# Side-chain swaps in a minibinder against a metallo-beta-lactamase family protein

The target is a bacterial metallo-beta-lactamase family protein.

Target sequence: MSDVSNSYEMVGNAYLFDFGEGAKYELRFLSDSKLDVTVVEDANYPAGTLNHFDIEITPIRDRVFMVTWIEEDAGNTVTHVEDFADAVVWTNITDIASKGFWRLKGSIIPR

Starting binder sequence: MSKAAEALRELGRENPEAYEIHMEVVREGIKNPERFALAVLRAMLERGIRSERALFLAYAIAMGFRLRSEEEAREAYRRALRELSQ

Modelled complex:
């Protein structure tokens, strides 16, 4: 029984994940398994576009987490390494159909 | 590092009308990237854009990292045009 346990650092918080021009998103971590992503800036989606994802959070070491999910509508897999100590995130995005692969490094800015 | 943002600025310089059409389709909120890309091409063709460079650039912007090489991008673009003619 572990119904009352410490949540991971990001749970209950929202952050701007800023990967540069045309790639800015607000990530709101609703629980250890639920994430809301709102587009702030993207070439293909209007600002305010909201998606709900089922995620898995894997602690790597103090203040560093791997966060993974599937984006069904876009047909992507997403892997983040989120370093809250240095306020840096790395993302790896694979398009399932084309095998396109996108790697970005961004900043984590608390909201 | 955002190639899409640079490409959008290039599209706007090359063909301001095509850029405006692209942005209109963005506001439709289509989440599937291939459907979004087809919607962009369809809207541009219906409104009289015939510049091959503008059409290809808009398609490449919409598909982004899913186009792994220029050769694949050209093939995918041609397939998209064939699909629109059906």
């Amino acid at each position: 029984m572990s119904d009352v346990s410490n949540s991971y650092e990001m749970v209950g918080n929202a952050y701007l994940f800023d990967f540069g021009e045309g790639a800015k998103y607000e990530l709101r971590f609703l629980s250890d398994s639920k994430l809301d992503v709102t587009v702030v800036e993207d070439a293909n989606y209007p600002a305010g576009t909201l998606n709900h994802f089922d995620i898995e959070i894997t602690p790597i070491r103090d203040r560093v987490f791997m966060v993974t999910w599937i984006e069904e509508d876009a047909g992507n897999t997403v892997t983040h390494v989120e370093d809250f100590a240095d306020a840096v995130v790395w993302t790896n995005i694979t398009d399932i159909a084309s095998k396109g692969f996108w790697r970005l490094k961004g900043s984590i800015i608390p909201r | 590092m955002s190639k899409a943002a640079e490409a959008l600025r290039e599209l706007g310089r090359e063909n301001p009308e095509a850029y405006e059409i692209h942005m209109e389709v963005v506001r439709e909120g289509i989440k599937n990237p291939e459907r979004f890309a087809l919607a962009v091409l369809r809207a541009m063709l219906e409104r009289g854009i015939r510049s091959e460079r503008a059409l290809f650039l808009a398609y490449a912007i919409a598909m982004g990292f899913r186009l792994r090489s220029e050769e694949e991008a050209r093939e995918a673009y041609r397939r998209a045009l064939r699909e629109l003619s059906q």

All structures and binding outcomes here are computed predictions, not measurements.

## Val26Gln

Is Val26Gln expected to raise or lower affinity?

It is expected to lower it. The swap puts a polar amide in the binder's helix 2, but neither version docks reliably, so contacts cannot explain the loss.

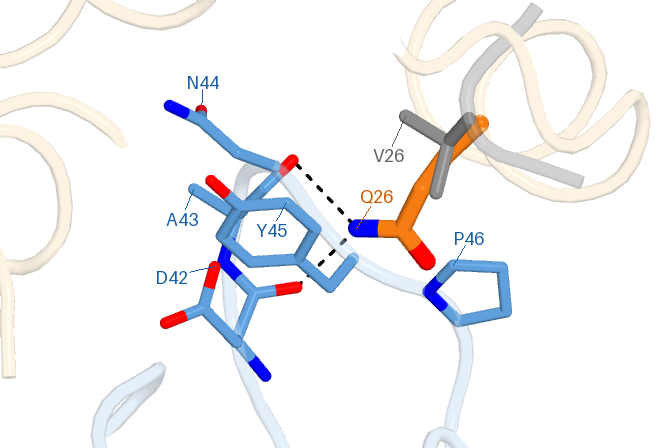
Val26Gln near target residues Asp42 to Pro46, with the old side chain gray, the new one orange and the target's residues blue. In every panel, a dashed line is a polar contact in that particular model; the text counts only contacts that most of the models share.

## Val26Met

Does Val26Met gain or lose affinity compared with the parent sequence?

It loses predicted affinity. Methionine is hydrophobic like valine, though longer, but with the binder's placement still uncertain, the cause is unknown.

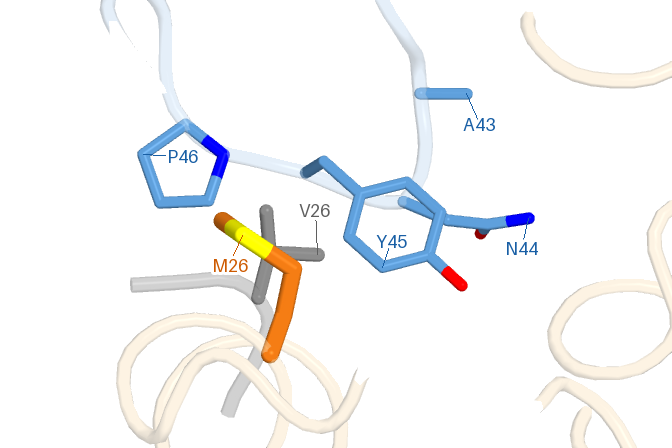
Val26Met beside target residues Ala43 to Pro46.

## Tyr19Lys

Does binding drop with Tyr19Lys?

No, predicted binding climbs sharply. The binder now takes a defined position, with Lys19 of helix 2 lying against the target's Glu21 in a salt bridge. Pairing a positive charge with this acidic loop plausibly helps fix the orientation. This mutant becomes the parent sequence.

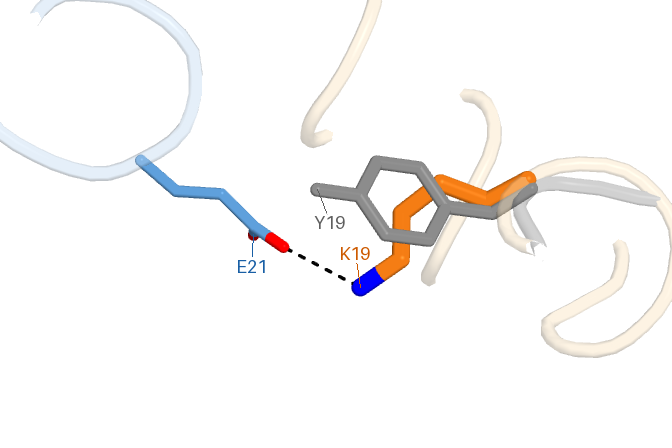
Tyr19Lys and the target's Glu21, with the old binder laid onto the new pose.

## Lys19Ala

Is Lys19Ala something I'd regret ordering?

Probably; modelled binding gets far worse. Alanine has neither the reach nor the charge to engage the target's Glu21. The binder's Met1 also loses target Val78 and Ile93, and its Ser2 loses a hydrogen bond to target Gly22, suggesting that the salt bridge steadies more than its own surroundings.

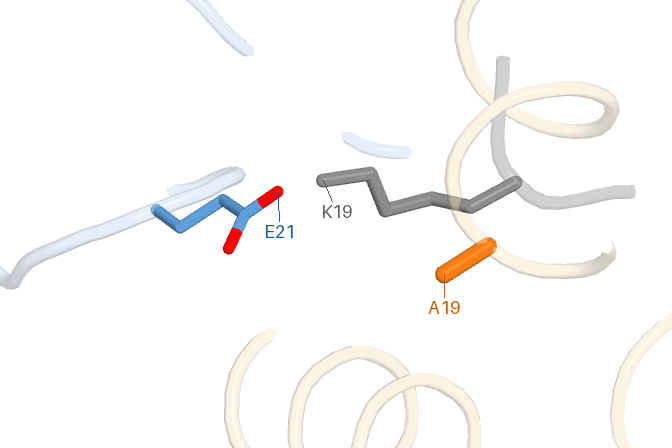
Lys19Ala opposite the target's Glu21.

## Val26Ile

Would Val26Ile make the binder better?

Probably not; predicted binding is worse. Isoleucine keeps valine's contacts with target Ala43 and Tyr45 and adds Pro46. However, binder Phe36 comes off target Asn44, and binder Arg68 off target Ser98. The extra bulk may change how the binder sits on this loop.

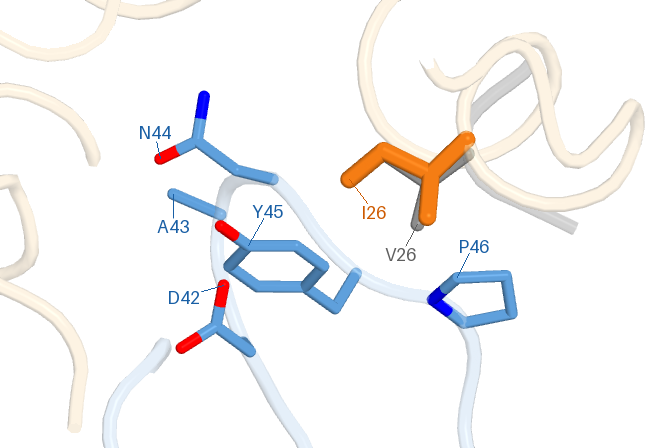
Val26Ile against target residues Asp42 to Pro46.

## Arg27Tyr/Ile61Val

With Arg27Tyr/Ile61Val, does the binder hold on any differently?

Yes, its predicted hold is far weaker. In the parent sequence, Arg27 in helix 2 grazes target Pro46, and the backbone of Ile61 in helix 4 hydrogen-bonds to target Asn44. The mutant cannot be placed reliably, and neither swap can be blamed alone.

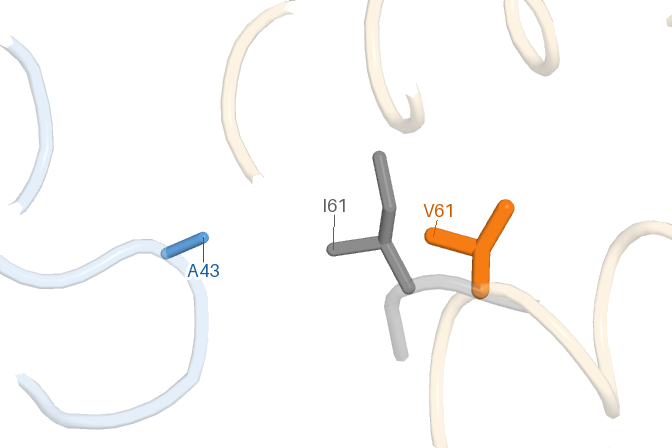
The Ile61Val swap near the target's Ala43.

## Met1Asn

Is Met1Asn expected to enhance or reduce affinity?

A large reduction is expected. At the binder's N-terminus, Met1 nestles among target Phe19, Tyr25, Trp69, Val78 and Ile93, with its backbone hydrogen-bonded to Glu71. Asparagine only brushes target Tyr25 and Asp42, and binder Ser2 loses its hydrogen bonds. A short polar group seems ill suited to this hydrophobic patch.

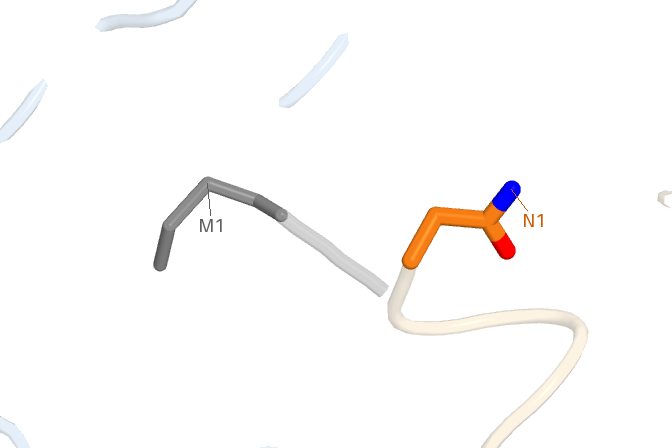
Met1Asn, with the old binder laid onto the new pose.

## Lys3Arg/Phe36Lys

Does Lys3Arg/Phe36Lys gain or lose affinity?

It loses a great deal of predicted affinity. Binder Lys3 forms a salt bridge with target Asp95, hydrogen-bonds to Asn76 and rests on Ile93 and Trp102. Despite its matching charge, arginine retains only the Trp102 packing. In helix 3, Lys36 replaces phenylalanine's packing against target Asn44 with a hydrogen bond to that residue's backbone. Either swap, or both, could be responsible.

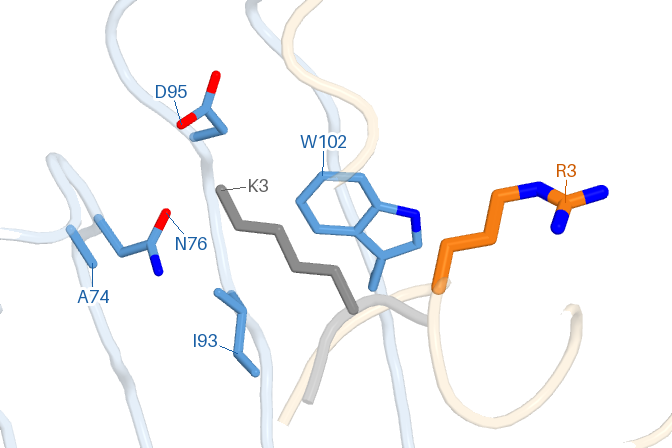
Lys3Arg among target Ala74, Asn76, Ile93, Asp95 and Trp102.

## Lys3Leu

Does binding fall with Lys3Leu?

Yes, it is predicted to fall. Leucine still touches target Ile93 but gives up Asp95, Asn76 and Trp102, while binder Ser2 changes partners. Lysine appears to fit because its hydrocarbon stem and charged tip each find a match.

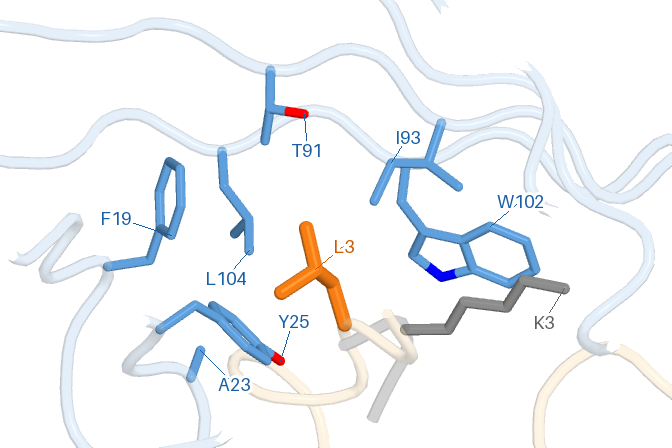
Lys3Leu with target residues including Ile93, Trp102 and Leu104.

## Ser2Ala/Gly64Asn

Would I regret ordering Ser2Ala/Gly64Asn?

No, computed binding improves greatly. Binder Asn64 settles against target Asn44 from a loop position where glycine made no lasting contact. Binder Ala2 gives up serine's contacts with target Gly22 and Ala23, keeps Tyr25 and adds a backbone hydrogen bond to Asp42. Binder Met1 shifts from target Phe19, Val78 and Ile93 to Val39, Tyr45 and Asn51. This mutant alone cannot divide the credit, and both swaps enter the parent sequence.

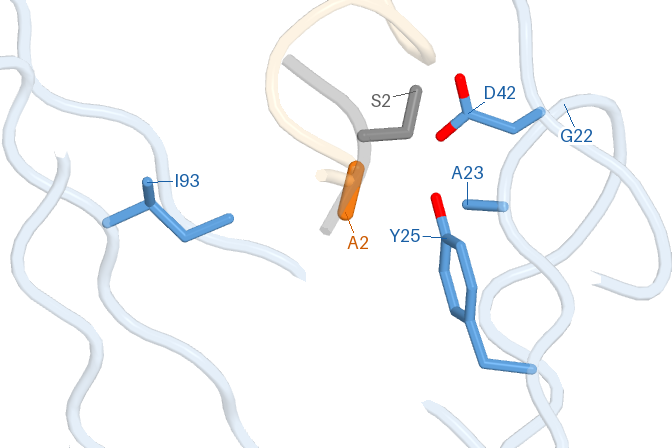
Ser2Ala near target Gly22, Ala23, Tyr25, Asp42 and Ile93.

## Ala2Ser/Val26Phe

Would Ala2Ser/Val26Phe improve the binder?

Probably not; the prediction is far worse, with no dependable docking. In the parent sequence, Ala2 bonds to target Tyr25 and Asp42, and Val26 fits against target residues Ala43 to Pro46. A phenyl ring may be too large there, though this pair does not isolate it.

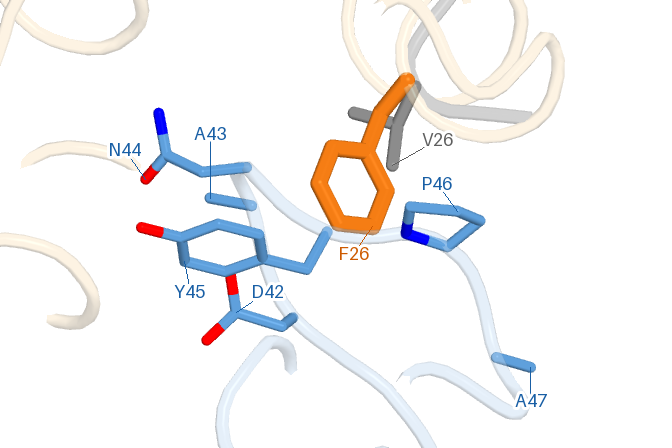
Val26Phe by target residues Asp42 to Ala47, with the mutant laid onto the earlier design's pose.

## Phe36Asp

If we swap in Phe36Asp, does the binder's grip change?

Yes, the modelled grip loosens greatly. Phenylalanine leans on target Asn44, whereas aspartate finds no stable partner. Binder Ala62 also loses its backbone bond to target Asn44, and binder Val26 and Phe65 lose target Tyr45 and Trp102, respectively. The ring may support the surrounding interface in a way a small charged group cannot.

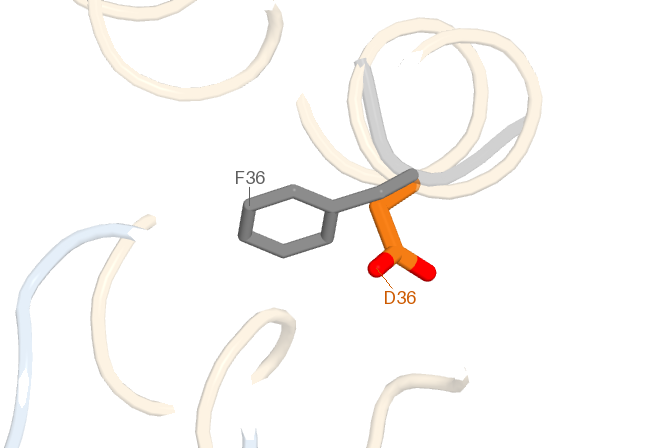
Phe36Asp, with the old binder laid onto the new pose.

## Arg68Lys

Should Arg68Lys strengthen or weaken binding?

It is expected to do neither. Both side chains merely skim target Ser98 from a binder loop, so little seems to depend on the choice. The parent sequence keeps arginine.

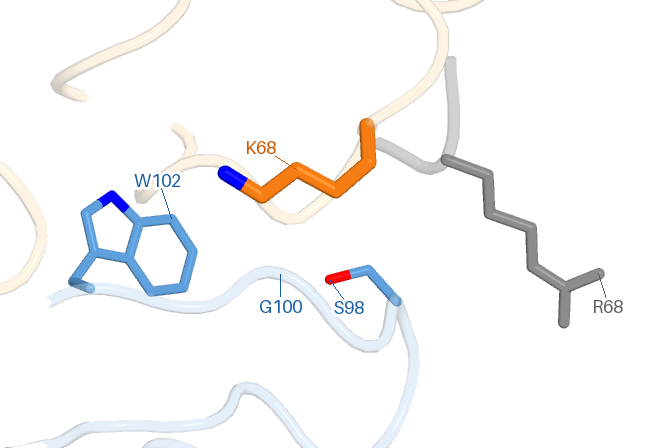
Arg68Lys near target Ser98, Gly100 and Trp102, with the old binder laid onto the new pose.

## Lys19Tyr

Does Lys19Tyr gain or lose affinity against the parent sequence?

It is predicted to lose affinity. Tyrosine touches and hydrogen-bonds to target Glu21 but cannot form the salt bridge, and binder Met1 slips off target Val39 and Asn51. Together with the alanine mutant, this suggests that charge matters here.

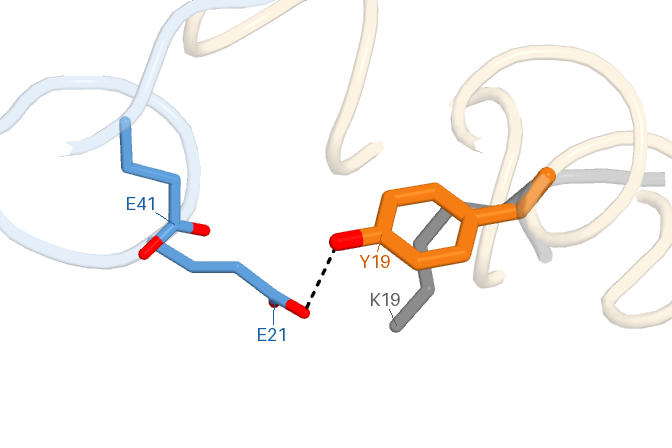
Lys19Tyr beside target Glu21 and Glu41.

## Val26Ala

Does Val26Ala make binding drop?

Yes, predicted binding drops steeply. Valine covers target residues Ala43 to Pro46, while alanine scarcely reaches Asp42 and Ala43. Binder Arg9 loses contacts with target Gly20 and Glu21, and binder Glu20 comes close to the like-charged target Glu21. Since larger residues also fare worse, the site seems to favor valine's size.

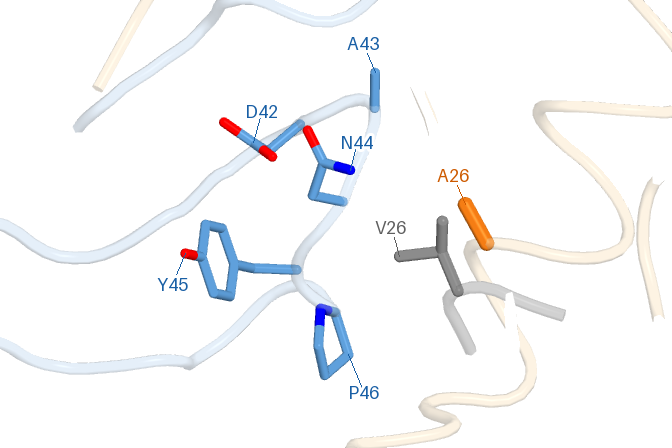
Val26Ala facing target residues Asp42 to Pro46.

## Ala2Leu

Is Ala2Leu an order I'd regret?

Probably; computed binding gets worse. Leucine keeps target Tyr25 and adds Phe19, Ala23, Thr91 and Ile93, but loses the backbone bond to Asp42. Its binder neighbors Met1 and Lys3 give up contacts with target Asn51, Glu71 and Asn76. The added packing may come at their expense.

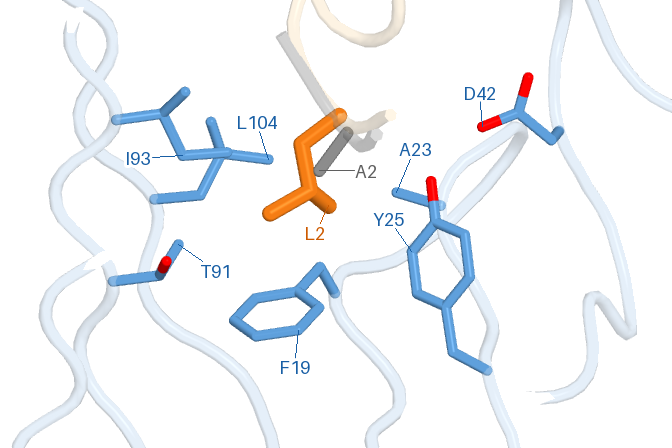
Ala2Leu among target residues including Phe19, Ala23, Tyr25, Thr91 and Ile93.

## Glu6Leu/Arg27Gln

Would Glu6Leu/Arg27Gln make a better binder?

Probably not; predicted binding looks about the same. In helix 1, Leu6 meets target Leu104, where glutamate only grazed Arg103. Binder Gln27 sits more closely on target Pro46 than arginine did and hydrogen-bonds to the Ala47 backbone, while binder Val26 loses target Asn44. The new contacts bring no clear net benefit, and neither swap is kept.

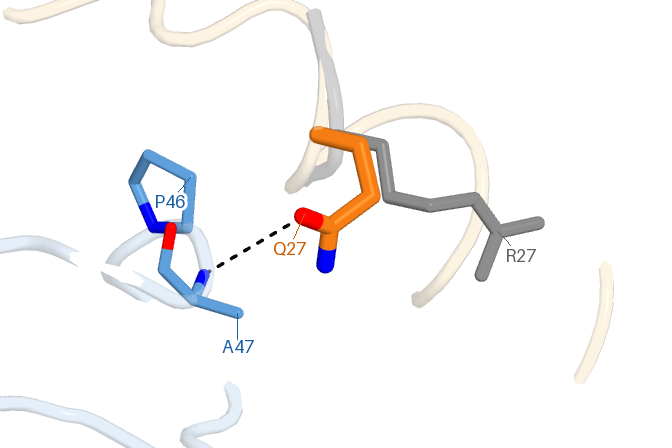
Arg27Gln next to target Pro46 and Ala47.

## Met1Lys

With Met1Lys swapped in, does the binder hold the target differently?

Yes, it is predicted to hold far less well. Lysine forms a salt bridge with target Glu71 and touches Tyr25 and Ile93, but leaves Val39, Tyr45 and Asn51. Binder Ala2 and Lys3 lose hydrogen bonds to target Tyr25 and Asn76, respectively. As with asparagine, a polar replacement appears to unsettle the whole N-terminus.

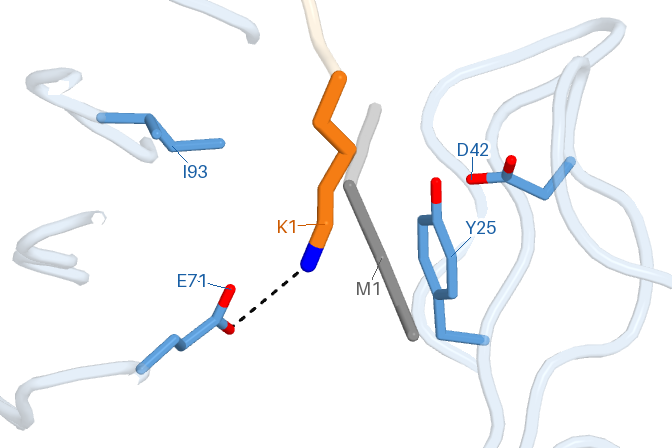
Met1Lys near target Tyr25, Asp42, Glu71 and Ile93, with the old binder laid onto the new pose.

## Ala2Ser

Is Ala2Ser expected to raise or lower affinity?

Neither; expected affinity is about the same, and the parent sequence keeps alanine. Serine regains target Gly22 and Ala23 in place of the Asp42 bond, and binder Met1 moves back toward target Phe19. Because this mutant retains Asn64, it points to Gly64Asn as the main source of the Ser2Ala/Gly64Asn gain. It likewise implicates phenylalanine in the Ala2Ser/Val26Phe loss.

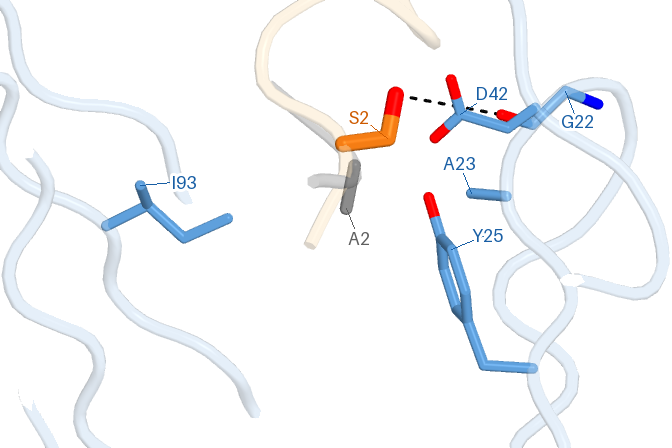
Ala2Ser near target Gly22, Ala23, Tyr25, Asp42 and Ile93.

## What does this target want from a binder?

The best-ranked design carries Ser2Ala/Tyr19Lys/Gly64Asn and is predicted to bind far better than the start, with a confidently modelled interface.

Its sequence: MAKAAEALRELGRENPEAKEIHMEVVREGIKNPERFALAVLRAMLERGIRSERALFLAYAIAMNFRLRSEEEAREAYRRALRELSQ

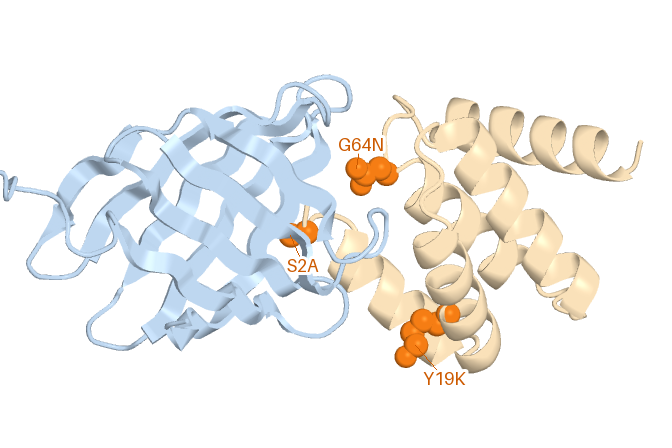
The whole complex, with the target pale blue, the binder pale orange and the side chains that differ from the start as orange spheres.

The predictions favor a binder N-terminus that lies against the target's strands. That means a hydrophobic methionine at position 1, a small alanine or serine at 2, and a lysine at 3 that rests on target Ile93 and Trp102 while reaching Asp95 and Asn76. A lysine at binder position 19 pairs with target Glu21, on a loop that binder Arg9 also holds.

Around the target's loop from Ala43 to Pro46, they favor a compact valine at binder position 26, phenylalanine at 36 and asparagine at 64. All touch target Asn44, which also hydrogen-bonds to the backbone of binder Ile61 and Ala62.

They disfavor polar or charged replacements for binder Met1 and Phe36, a bulky residue at 2, replacing Lys3 or Lys19, and going larger or smaller than valine at 26. Peripheral swaps such as Arg68Lys and Glu6Leu/Arg27Gln make little predicted difference, and a new contact tends not to help when it costs the neighboring residues theirs.